# Reading an antibody interface, mutation by mutation

The target is a DUF6318 domain-containing protein from Arthrobacter, possibly a single domain of it: MPKDASLKSQQGLEAFIPYWFETVSYAYETGDLEKIKSITSPECALCNAVFEDISSWTVEERWIVGGKLQVTKIEDRYVQTTSGGYAPYIFFSQEPLSYYSSGSLEGESDGIAEPTLWIPEVHYRAGAWHMVDLARPEGAKE

The starting binder is an antibody Fv: VH: EVQLEQSGAELMKPGASVKISCKATGYSSTNSLIEWIKQRPGHSLEWIGEIFPKRGVVYYNEKVKGKVTFTADASSNTAYMQLSSLTSEDSAVYYCARGKDGYTYWGQGTTLTVSS VL: DIELTQSPATLSVTPGDSVSLSCRASQSVSNYLHWYQQKSHESPRLLIKYAKTLASGIPSRFSGSGSGTDFTLSINSVETEDFGVYFCQQRYSIPSTFGGGTKLDIK

A model of the two together, with the target as the first chain:
Amino acid sequence: MPKDASLKSQQGLEAFIPYWFETVSYAYETGDLEKIKSITSPECALCNAVFEDISSWTVEERWIVGGKLQVTKIEDRYVQTTSGGYAPYIFFSQEPLSYYSSGSLEGESDGIAEPTLWIPEVHYRAGAWHMVDLARPEGAKE
Amino acid sequence: EVQLEQSGAELMKPGASVKISCKATGYSSTNSLIEWIKQRPGHSLEWIGEIFPKRGVVYYNEKVKGKVTFTADASSNTAYMQLSSLTSEDSAVYYCARGKDGYTYWGQGTTLTVSS
Amino acid sequence: DIELTQSPATLSVTPGDSVSLSCRASQSVSNYLHWYQQKSHESPRLLIKYAKTLASGIPSRFSGSGSGTDFTLSINSVETEDFGVYFCQQRYSIPSTFGGGTKLDIK
Repeated sequence: MPKDASLKSQQGLEAFIPYWFETVSYAYETGDLEKIKSITSPECALCNAVFEDISSWTVEERWIVGGKLQVTKIEDRYVQTTSGGYAPYIFFSQEPLSYYSSGSLEGESDGIAEPTLWIPEVHYRAGAWHMVDLARPEGAKE
Repeated sequence: EVQLEQSGAELMKPGASVKISCKATGYSSTNSLIEWIKQRPGHSLEWIGEIFPKRGVVYYNEKVKGKVTFTADASSNTAYMQLSSLTSEDSAVYYCARGKDGYTYWGQGTTLTVSS
Repeated sequence: DIELTQSPATLSVTPGDSVSLSCRASQSVSNYLHWYQQKSHESPRLLIKYAKTLASGIPSRFSGSGSGTDFTLSINSVETEDFGVYFCQQRYSIPSTFGGGTKLDIK
């Protein structure tokens, strides 16, 4: 974890965000959820769905290839939310995912090719930042 | 089907304040960015700012800082824009719009006329 | 603030003509550039999102191209319903900004 990511400041928050996404990428690559769960609130429904996807697939002789997440932009004014956290605007992309079982390709997902806007809820608790919610604002139906 | 319904036209005196509403119907969600746009006659569109009710955060164009206040009421699925200290430069059509990628849904517009 | 310069300001054409409308940004906006159409006495309508992607329900005679600072909206074989004003918008950086518009008028 970057040293700055532990700071209770805008700098710390903006260092934490890329680290959180790198840690999700590690979880996809390895199936190991220990670290990502330690920096994510159990309240984060989207996060829990991702963790369940990883954990339910990566048992026995199954694994996931790809899915690497990359933060391409953060626009942040360090403004508190109504729940006392922070909600930086983030843009990230995700490589396509391939789901394997015993060497056979069993499924695929396109990932997120074009970075789009996401607005998380991030809280500083017990000396560390935690992802509390990750949401893509609803746009128009297209 | 999402619809954005704005409050009706306003005729106001200089120095007054006005509050314009934007109610989403046909779909109830606090997970939407609500955008506010100004268009004076014969002019282009001007982004005033946005509110994300799910987080309770607002962003204003610096050009309107101190003039404009955004609020939202989740129980009524309605967003509000208040303009204060009105001048003739505030006479315009004001739109609310919904979107993060592009604005697919627009309100019908609220015409504000500021005259003595 | 990122300024968007649209040209031409007005374009007079006959139905059936093909046209291109320009939008130039004062600095790169990557592909975070959207196009809208506004007819008289109506709210704007989304045409193109992310420089190139047609919005739902938009006829295929509309297309978009470009990235970075230089963007084009093209209309292949203009129809009478296409007359109105066209705006580009960047949502790359706060504040979001719009171009000055191009009026597409009947000759």

Binder residues are marked HC (heavy chain) or LC (light chain) and numbered sequentially along each chain. Unmarked residues belong to the target.

The site includes strand residues such as Lys73, Glu75, Tyr89, Ile119, Glu121 and Asp133, the loop around Thr81, and the C-terminal tail from Arg136 to Glu142. All structures are computed, and binding changes reflect a model's rating of each interface, not measurements. Each variant is built on and compared with the incumbent, the best design so far.

## 1. HC p.Gly56Thr

HC Gly56, in CDR-H2, only grazes Thr82. With threonine here, predicted affinity is much lower.

HC Thr56 packs against Thr82, but neighbouring HC Arg55 loses its backbone hydrogen bond to that residue. The loop probably needs a conformation that glycine adopts more easily than a branched residue.

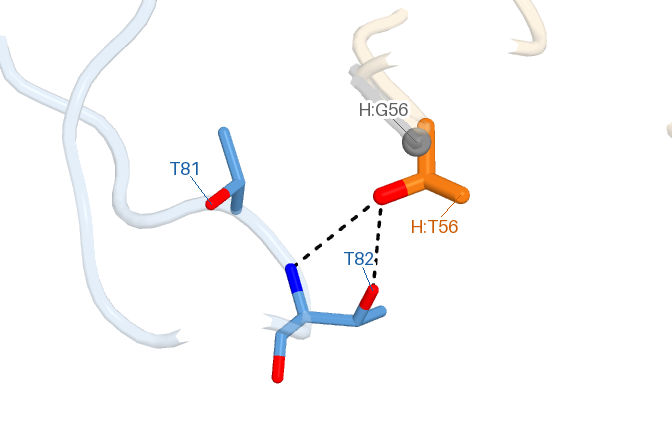
HC p.Gly56Thr beside Thr81 and Thr82, with the old side chain gray, the new one orange and target residues blue. These views use one predicted model apiece and draw its polar contacts as dashes; the text follows the consensus of the predictions, so the two can differ.

## 2. HC p.Tyr105Trp

HC Tyr105, in CDR-H3, rests on Ala140. Tryptophan leaves predicted binding essentially unchanged.

It makes the same contact, so the larger ring seems to find nothing more to bury.

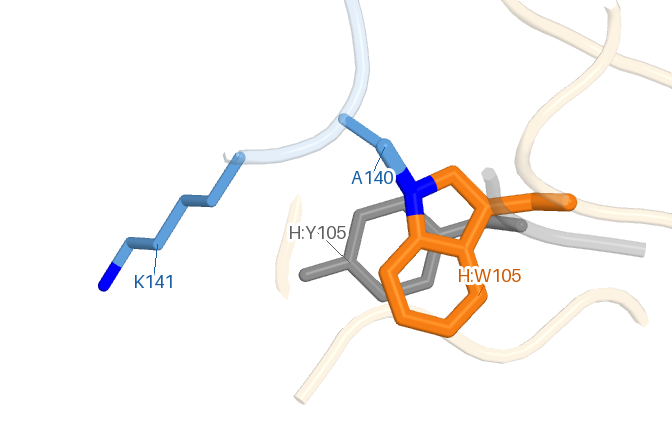
HC p.Tyr105Trp with Ala140 and Lys141.

## 3. HC p.Tyr27Asn and HC p.Gly56Thr

HC Tyr27, in CDR-H1, brushes Glu138, as HC Gly56 does Thr82. The variant is far inferior by the score.

No reliable complex emerges. The threonine was damaging alone and could explain this, leaving the asparagine's effect unknown.

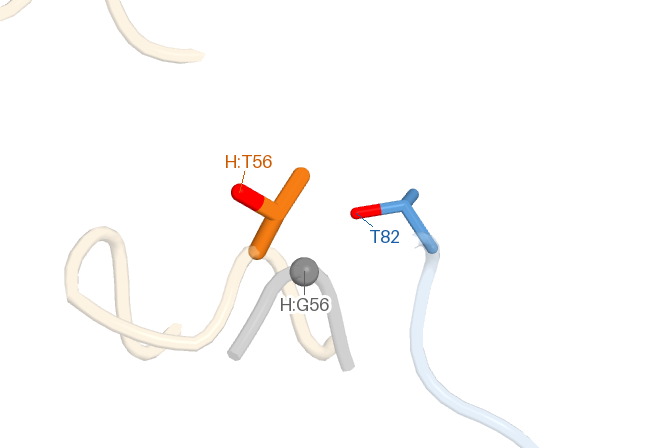
HC p.Gly56Thr near Thr82.

## 4. HC p.Arg55Asn

HC Arg55 forms salt bridges with Glu121 and Asp133, hydrogen-bonds to the backbones of Thr82, Ile119 and Pro120, and packs on nearby residues. Predicted affinity stays about level, and the incumbent remains.

HC Asn55 keeps only the Thr81 packing and bonding to Thr82, while HC Phe52 gains Ala135 and HC Val57 gains Ala87. These gains may compensate, or the salt bridges may barely repay the cost of shedding water.

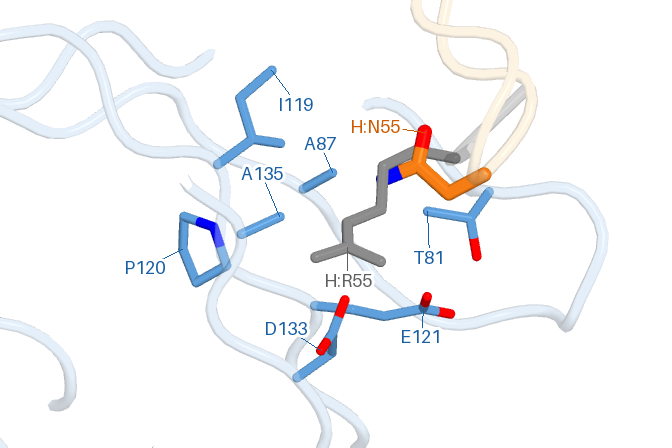
HC p.Arg55Asn with Thr81, Ile119, Glu121 and Asp133.

## 5. HC p.Arg55Lys and LC p.Asn31Lys

HC Arg55 pairs with Glu121 and Asp133, while LC Asn31, in CDR-L1, scarcely reaches Glu114. Predicted binding is sharply reduced.

The binder's placement is too uncertain to explain why, and neither lysine can be singled out. Putting positive charges near acids evidently guarantees nothing.

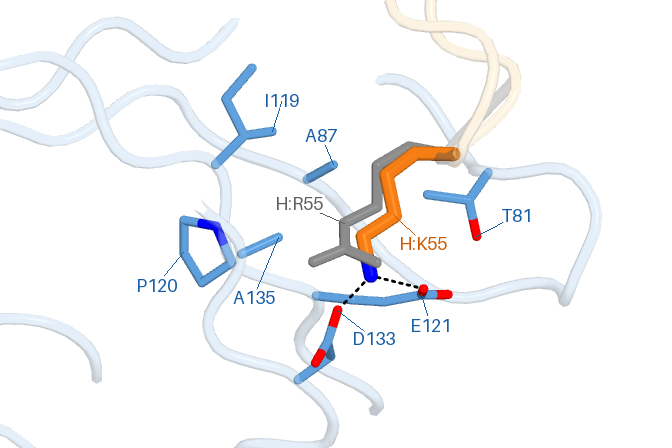
HC p.Arg55Lys with Thr81, Ile119, Glu121 and Asp133.

## 6. HC p.Arg55Asn and LC p.Ile94Phe

The replacement of salt-bridging HC Arg55 returns, with a mutation in CDR-L3. There, LC Ile94 packs on Glu75 and Tyr89, and its backbone bonds to Glu75. This pair is predicted to bind far worse.

There is no dependable pose. Since the asparagine alone was tolerated, suspicion falls on the bulky phenylalanine or on the combination.

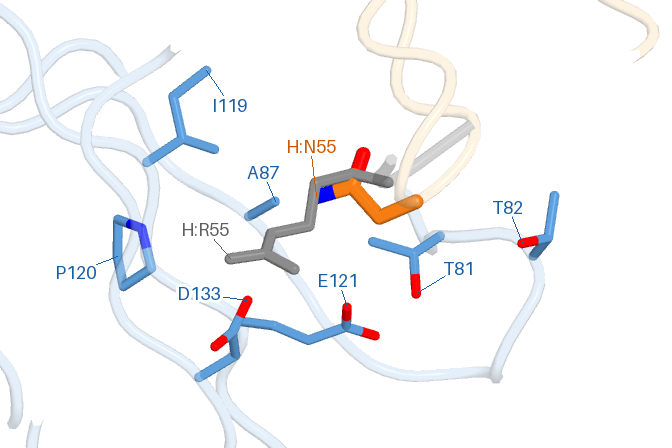
HC p.Arg55Asn with Thr81, Thr82, Glu121 and Asp133.

## 7. HC p.Thr104His

HC Thr104, in CDR-H3, lies against Ala140. By the score, histidine is equivalent.

It retains that contact, and LC Tyr50 picks up Thr116. This position beside the tail appears undemanding.

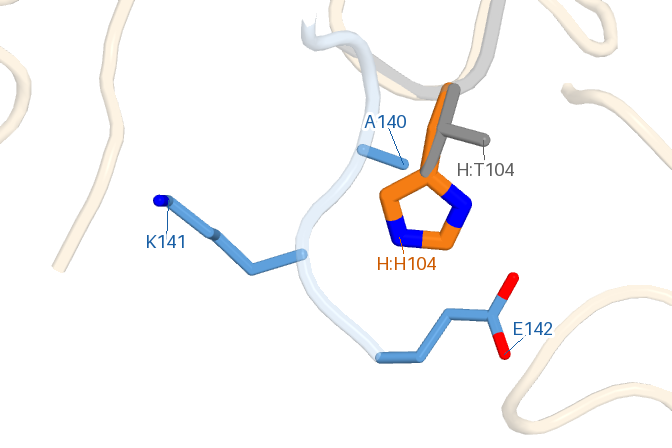
HC p.Thr104His with Ala140, Lys141 and Glu142.

## 8. HC p.Gly99Arg

HC Gly99, in CDR-H3, makes only glancing contact with Gly139. Predicted affinity is higher with arginine, and the variant becomes the incumbent.

HC Arg99 forms a salt bridge with Glu75 and packs on Leu117. HC Leu33 gains Tyr89, although LC Ile94 loses its packing. Reaching both an acid and a hydrophobic surface apparently outweighs approaching the like-charged Arg77.

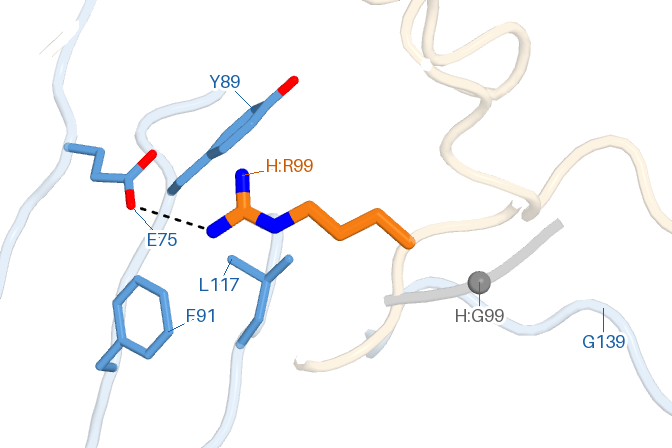
HC p.Gly99Arg with Glu75, Tyr89, Leu117 and Gly139.

## 9. HC p.Arg55Tyr and LC p.Tyr32Phe

HC Arg55 still bridges Glu121 and Asp133. LC Tyr32, in CDR-L1, hydrogen-bonds to Thr72 and packs on Lys73 and Phe91. Predicted binding is improved, so both mutations are carried forward.

HC Tyr55 covers Thr81, Ile119, Pro120, Glu121, Asp133 and Ala135, hydrogen-bonds to Asp133 and preserves the Thr82 backbone bond. LC Phe32 keeps its packing but loses the bond to Thr72. A ring with a polar tip plausibly suits the mixed greasy and acidic patch, though neither mutation is tested alone.

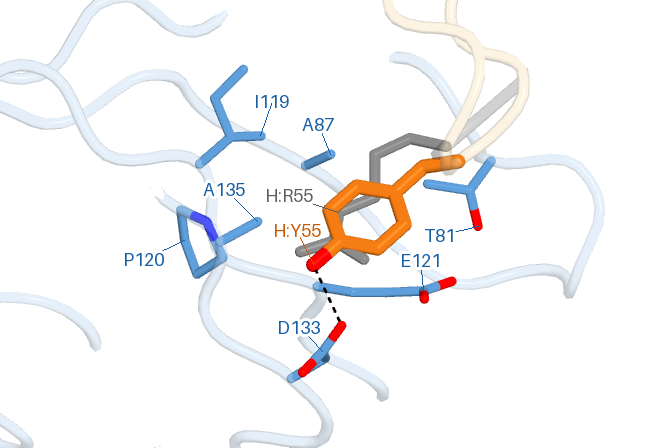
HC p.Arg55Tyr with Ile119, Pro120, Glu121, Asp133 and Ala135.

## 10. LC p.Tyr50Leu and LC p.Tyr92Lys

LC Tyr50, in CDR-L2, skims Phe91 and Pro115. LC Tyr92, in CDR-L3, packs on Lys73 and bonds to it through its backbone. The variant is inferior by the score.

Neither replacement holds a stable contact, and LC Phe32 loses Phe91. Repulsion between LC Lys92 and Lys73 is plausible, but losing either ring could also matter.

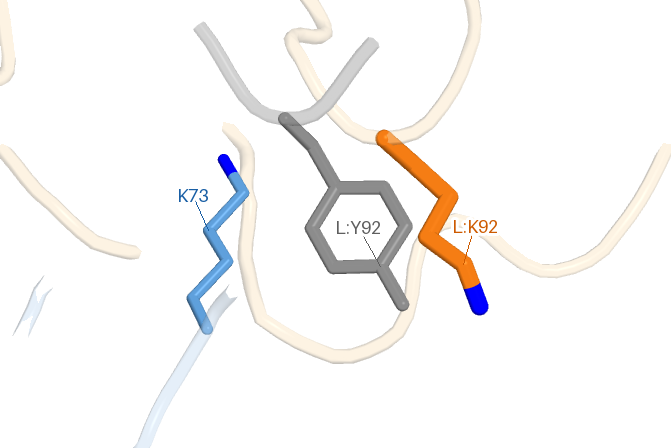
LC p.Tyr92Lys near Lys73.

## 11. HC p.Asp101Glu

In the incumbent, HC Asp101 of CDR-H3 hydrogen-bonds to the backbone of Leu117. Lengthening it makes little difference to predicted affinity, and the mutation is not kept.

The pose shifts. HC Glu101 and HC Gly102 form backbone bonds with Glu138, while HC Asn31 loses its own. This looks like an exchange of comparable contacts.

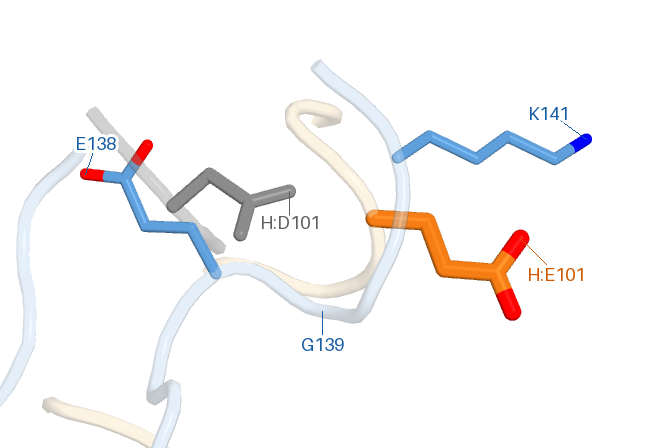
HC p.Asp101Glu with Glu138, Gly139 and Lys141, the old binder overlaid on the new pose.

## 12. HC p.Lys100Gly

HC Lys100, in CDR-H3, now has no persistent target contact. The glycine variant is predicted to bind better and takes over as incumbent.

HC Gly100 lightly touches Gly139, Ala140 and Glu142. Elsewhere, HC Ser28 bonds to Glu138 and HC Glu50 forms a salt bridge with Arg77. Removing a long, idle side chain may let the loop and the target's tail settle together.

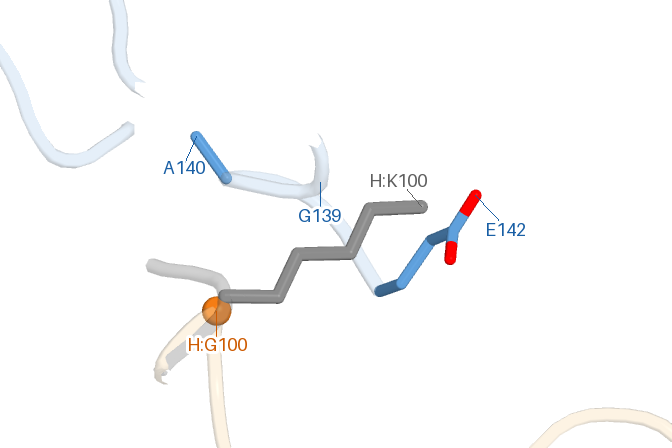
HC p.Lys100Gly with Gly139, Ala140 and Glu142.

## 13. HC p.Val57Gln

HC Val57, in CDR-H2, packs on Val79. Predicted binding is about the same with glutamine, so valine stays.

HC Gln57 keeps Val79, packs on Ala87 and hydrogen-bonds to its backbone. The new bond may merely replace one to water.

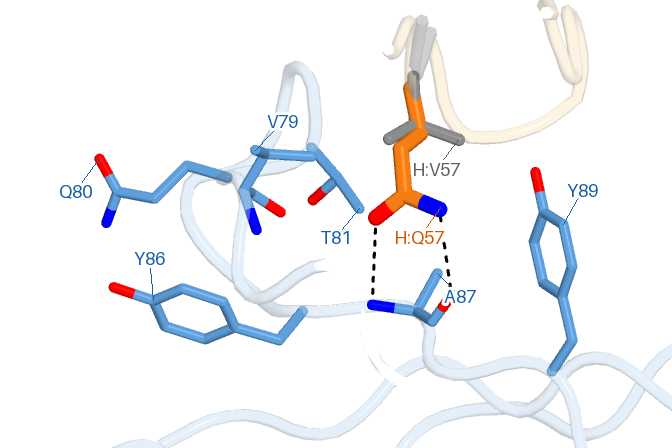
HC p.Val57Gln with Val79, Thr81 and Ala87.

## 14. HC p.Arg99Lys and HC p.Tyr105Asp

HC Arg99 engages Glu75 and Leu117, whereas HC Tyr105 just brushes Glu142. Predicted affinity is much lower.

HC Lys99 loses both partners and only grazes Phe91, and HC Asp105 has no lasting contact. The salt bridges from HC Glu50 to Arg77 and HC Arg98 to Glu142 also disappear. Lysine may lack arginine's reach and flat end, and aspartate may repel the tail's acids. Their effects cannot be separated.

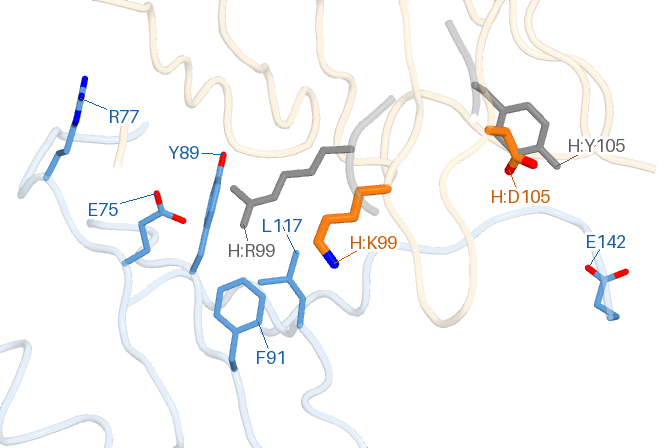
HC p.Arg99Lys and HC p.Tyr105Asp with Glu75, Arg77, Leu117 and Glu142.

## 15. HC p.Tyr55Asp

HC Tyr55 spans the patch around Ile119 and hydrogen-bonds to Asp133. Aspartate greatly reduces predicted binding.

HC Asp55 retains only Thr81 and Thr82 and sits near the like-charged Glu121. Similarly sized asparagine was tolerated in an earlier background, so repulsion probably adds to the loss of the ring's packing.

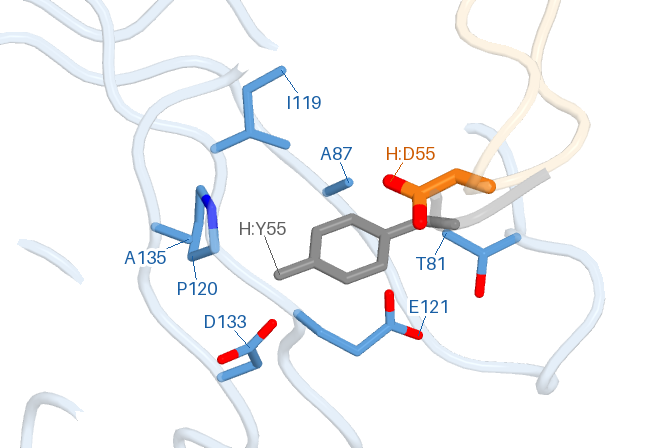
HC p.Tyr55Asp with Thr81, Ile119, Glu121 and Asp133.

## 16. LC p.Tyr50Arg and LC p.Tyr92Asp

LC Tyr50 lightly contacts Phe91, and LC Tyr92 packs on and bonds to Lys73. The score places this variant level with the incumbent, which stands.

LC Arg50 bonds to the Pro115 backbone, and LC Asp92 keeps the backbone bond to Lys73 while adding a salt bridge. HC Asp101, however, loses its contacts with Ala140 and Lys141. Gains and losses may cancel, but the two tyrosines appear jointly replaceable.

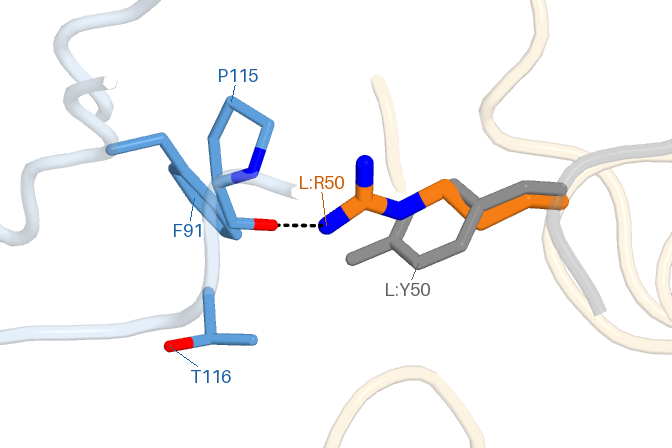
LC p.Tyr50Arg with Phe91, Pro115 and Thr116.

## The final design

Variant 12 is the best overall, carrying HC p.Arg55Tyr, HC p.Gly99Arg, HC p.Lys100Gly and LC p.Tyr32Phe. It is predicted to bind far better than the start, with a confidently modelled interface.

Its sequence is: VH: EVQLEQSGAELMKPGASVKISCKATGYSSTNSLIEWIKQRPGHSLEWIGEIFPKYGVVYYNEKVKGKVTFTADASSNTAYMQLSSLTSEDSAVYYCARRGDGYTYWGQGTTLTVSS VL: DIELTQSPATLSVTPGDSVSLSCRASQSVSNFLHWYQQKSHESPRLLIKYAKTLASGIPSRFSGSGSGTDFTLSINSVETEDFGVYFCQQRYSIPSTFGGGTKLDIK

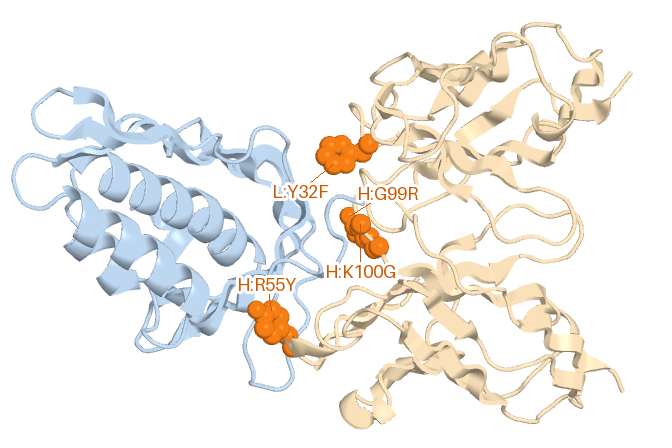
The final complex, with the target pale blue, the binder pale orange and side chains that differ from the start as orange spheres.

## What this target wants

The predictions favor arginine at HC 99, long enough to pair with Glu75 while lying on Leu117. Beside it they favor glycine over lysine at HC 100. In this arrangement, the target's tail is held by backbone bonds from HC Asn31, HC Asp101 and HC Gly102, and by the salt bridge from HC Arg98 to Glu142.

In CDR-H2, the favored design has tyrosine at HC 55, covering the Ile119 patch and bonding to Asp133, with glycine at HC 56 apparently protecting the Thr82 backbone bond. HC Phe52 adds hydrophobic packing, while HC Glu50 and HC Lys54 pair with Arg77 and Asp133, though these three are never varied. LC Phe32, adopted together with HC Tyr55, packs on Lys73 and Phe91. Near Lys73, the results are consistent with tyrosine or an acid at LC 92.

The predictions argue most directly against threonine at HC 56 and aspartate at HC 55. Lysine at HC 55, HC 99, LC 31 or LC 92, aspartate at HC 105, leucine at LC 50 and phenylalanine at LC 94 are suspect, but appear only in paired mutations. The larger side chains tried at HC 57, 101, 104 and 105 bring no clear predicted gain, even where they add contacts.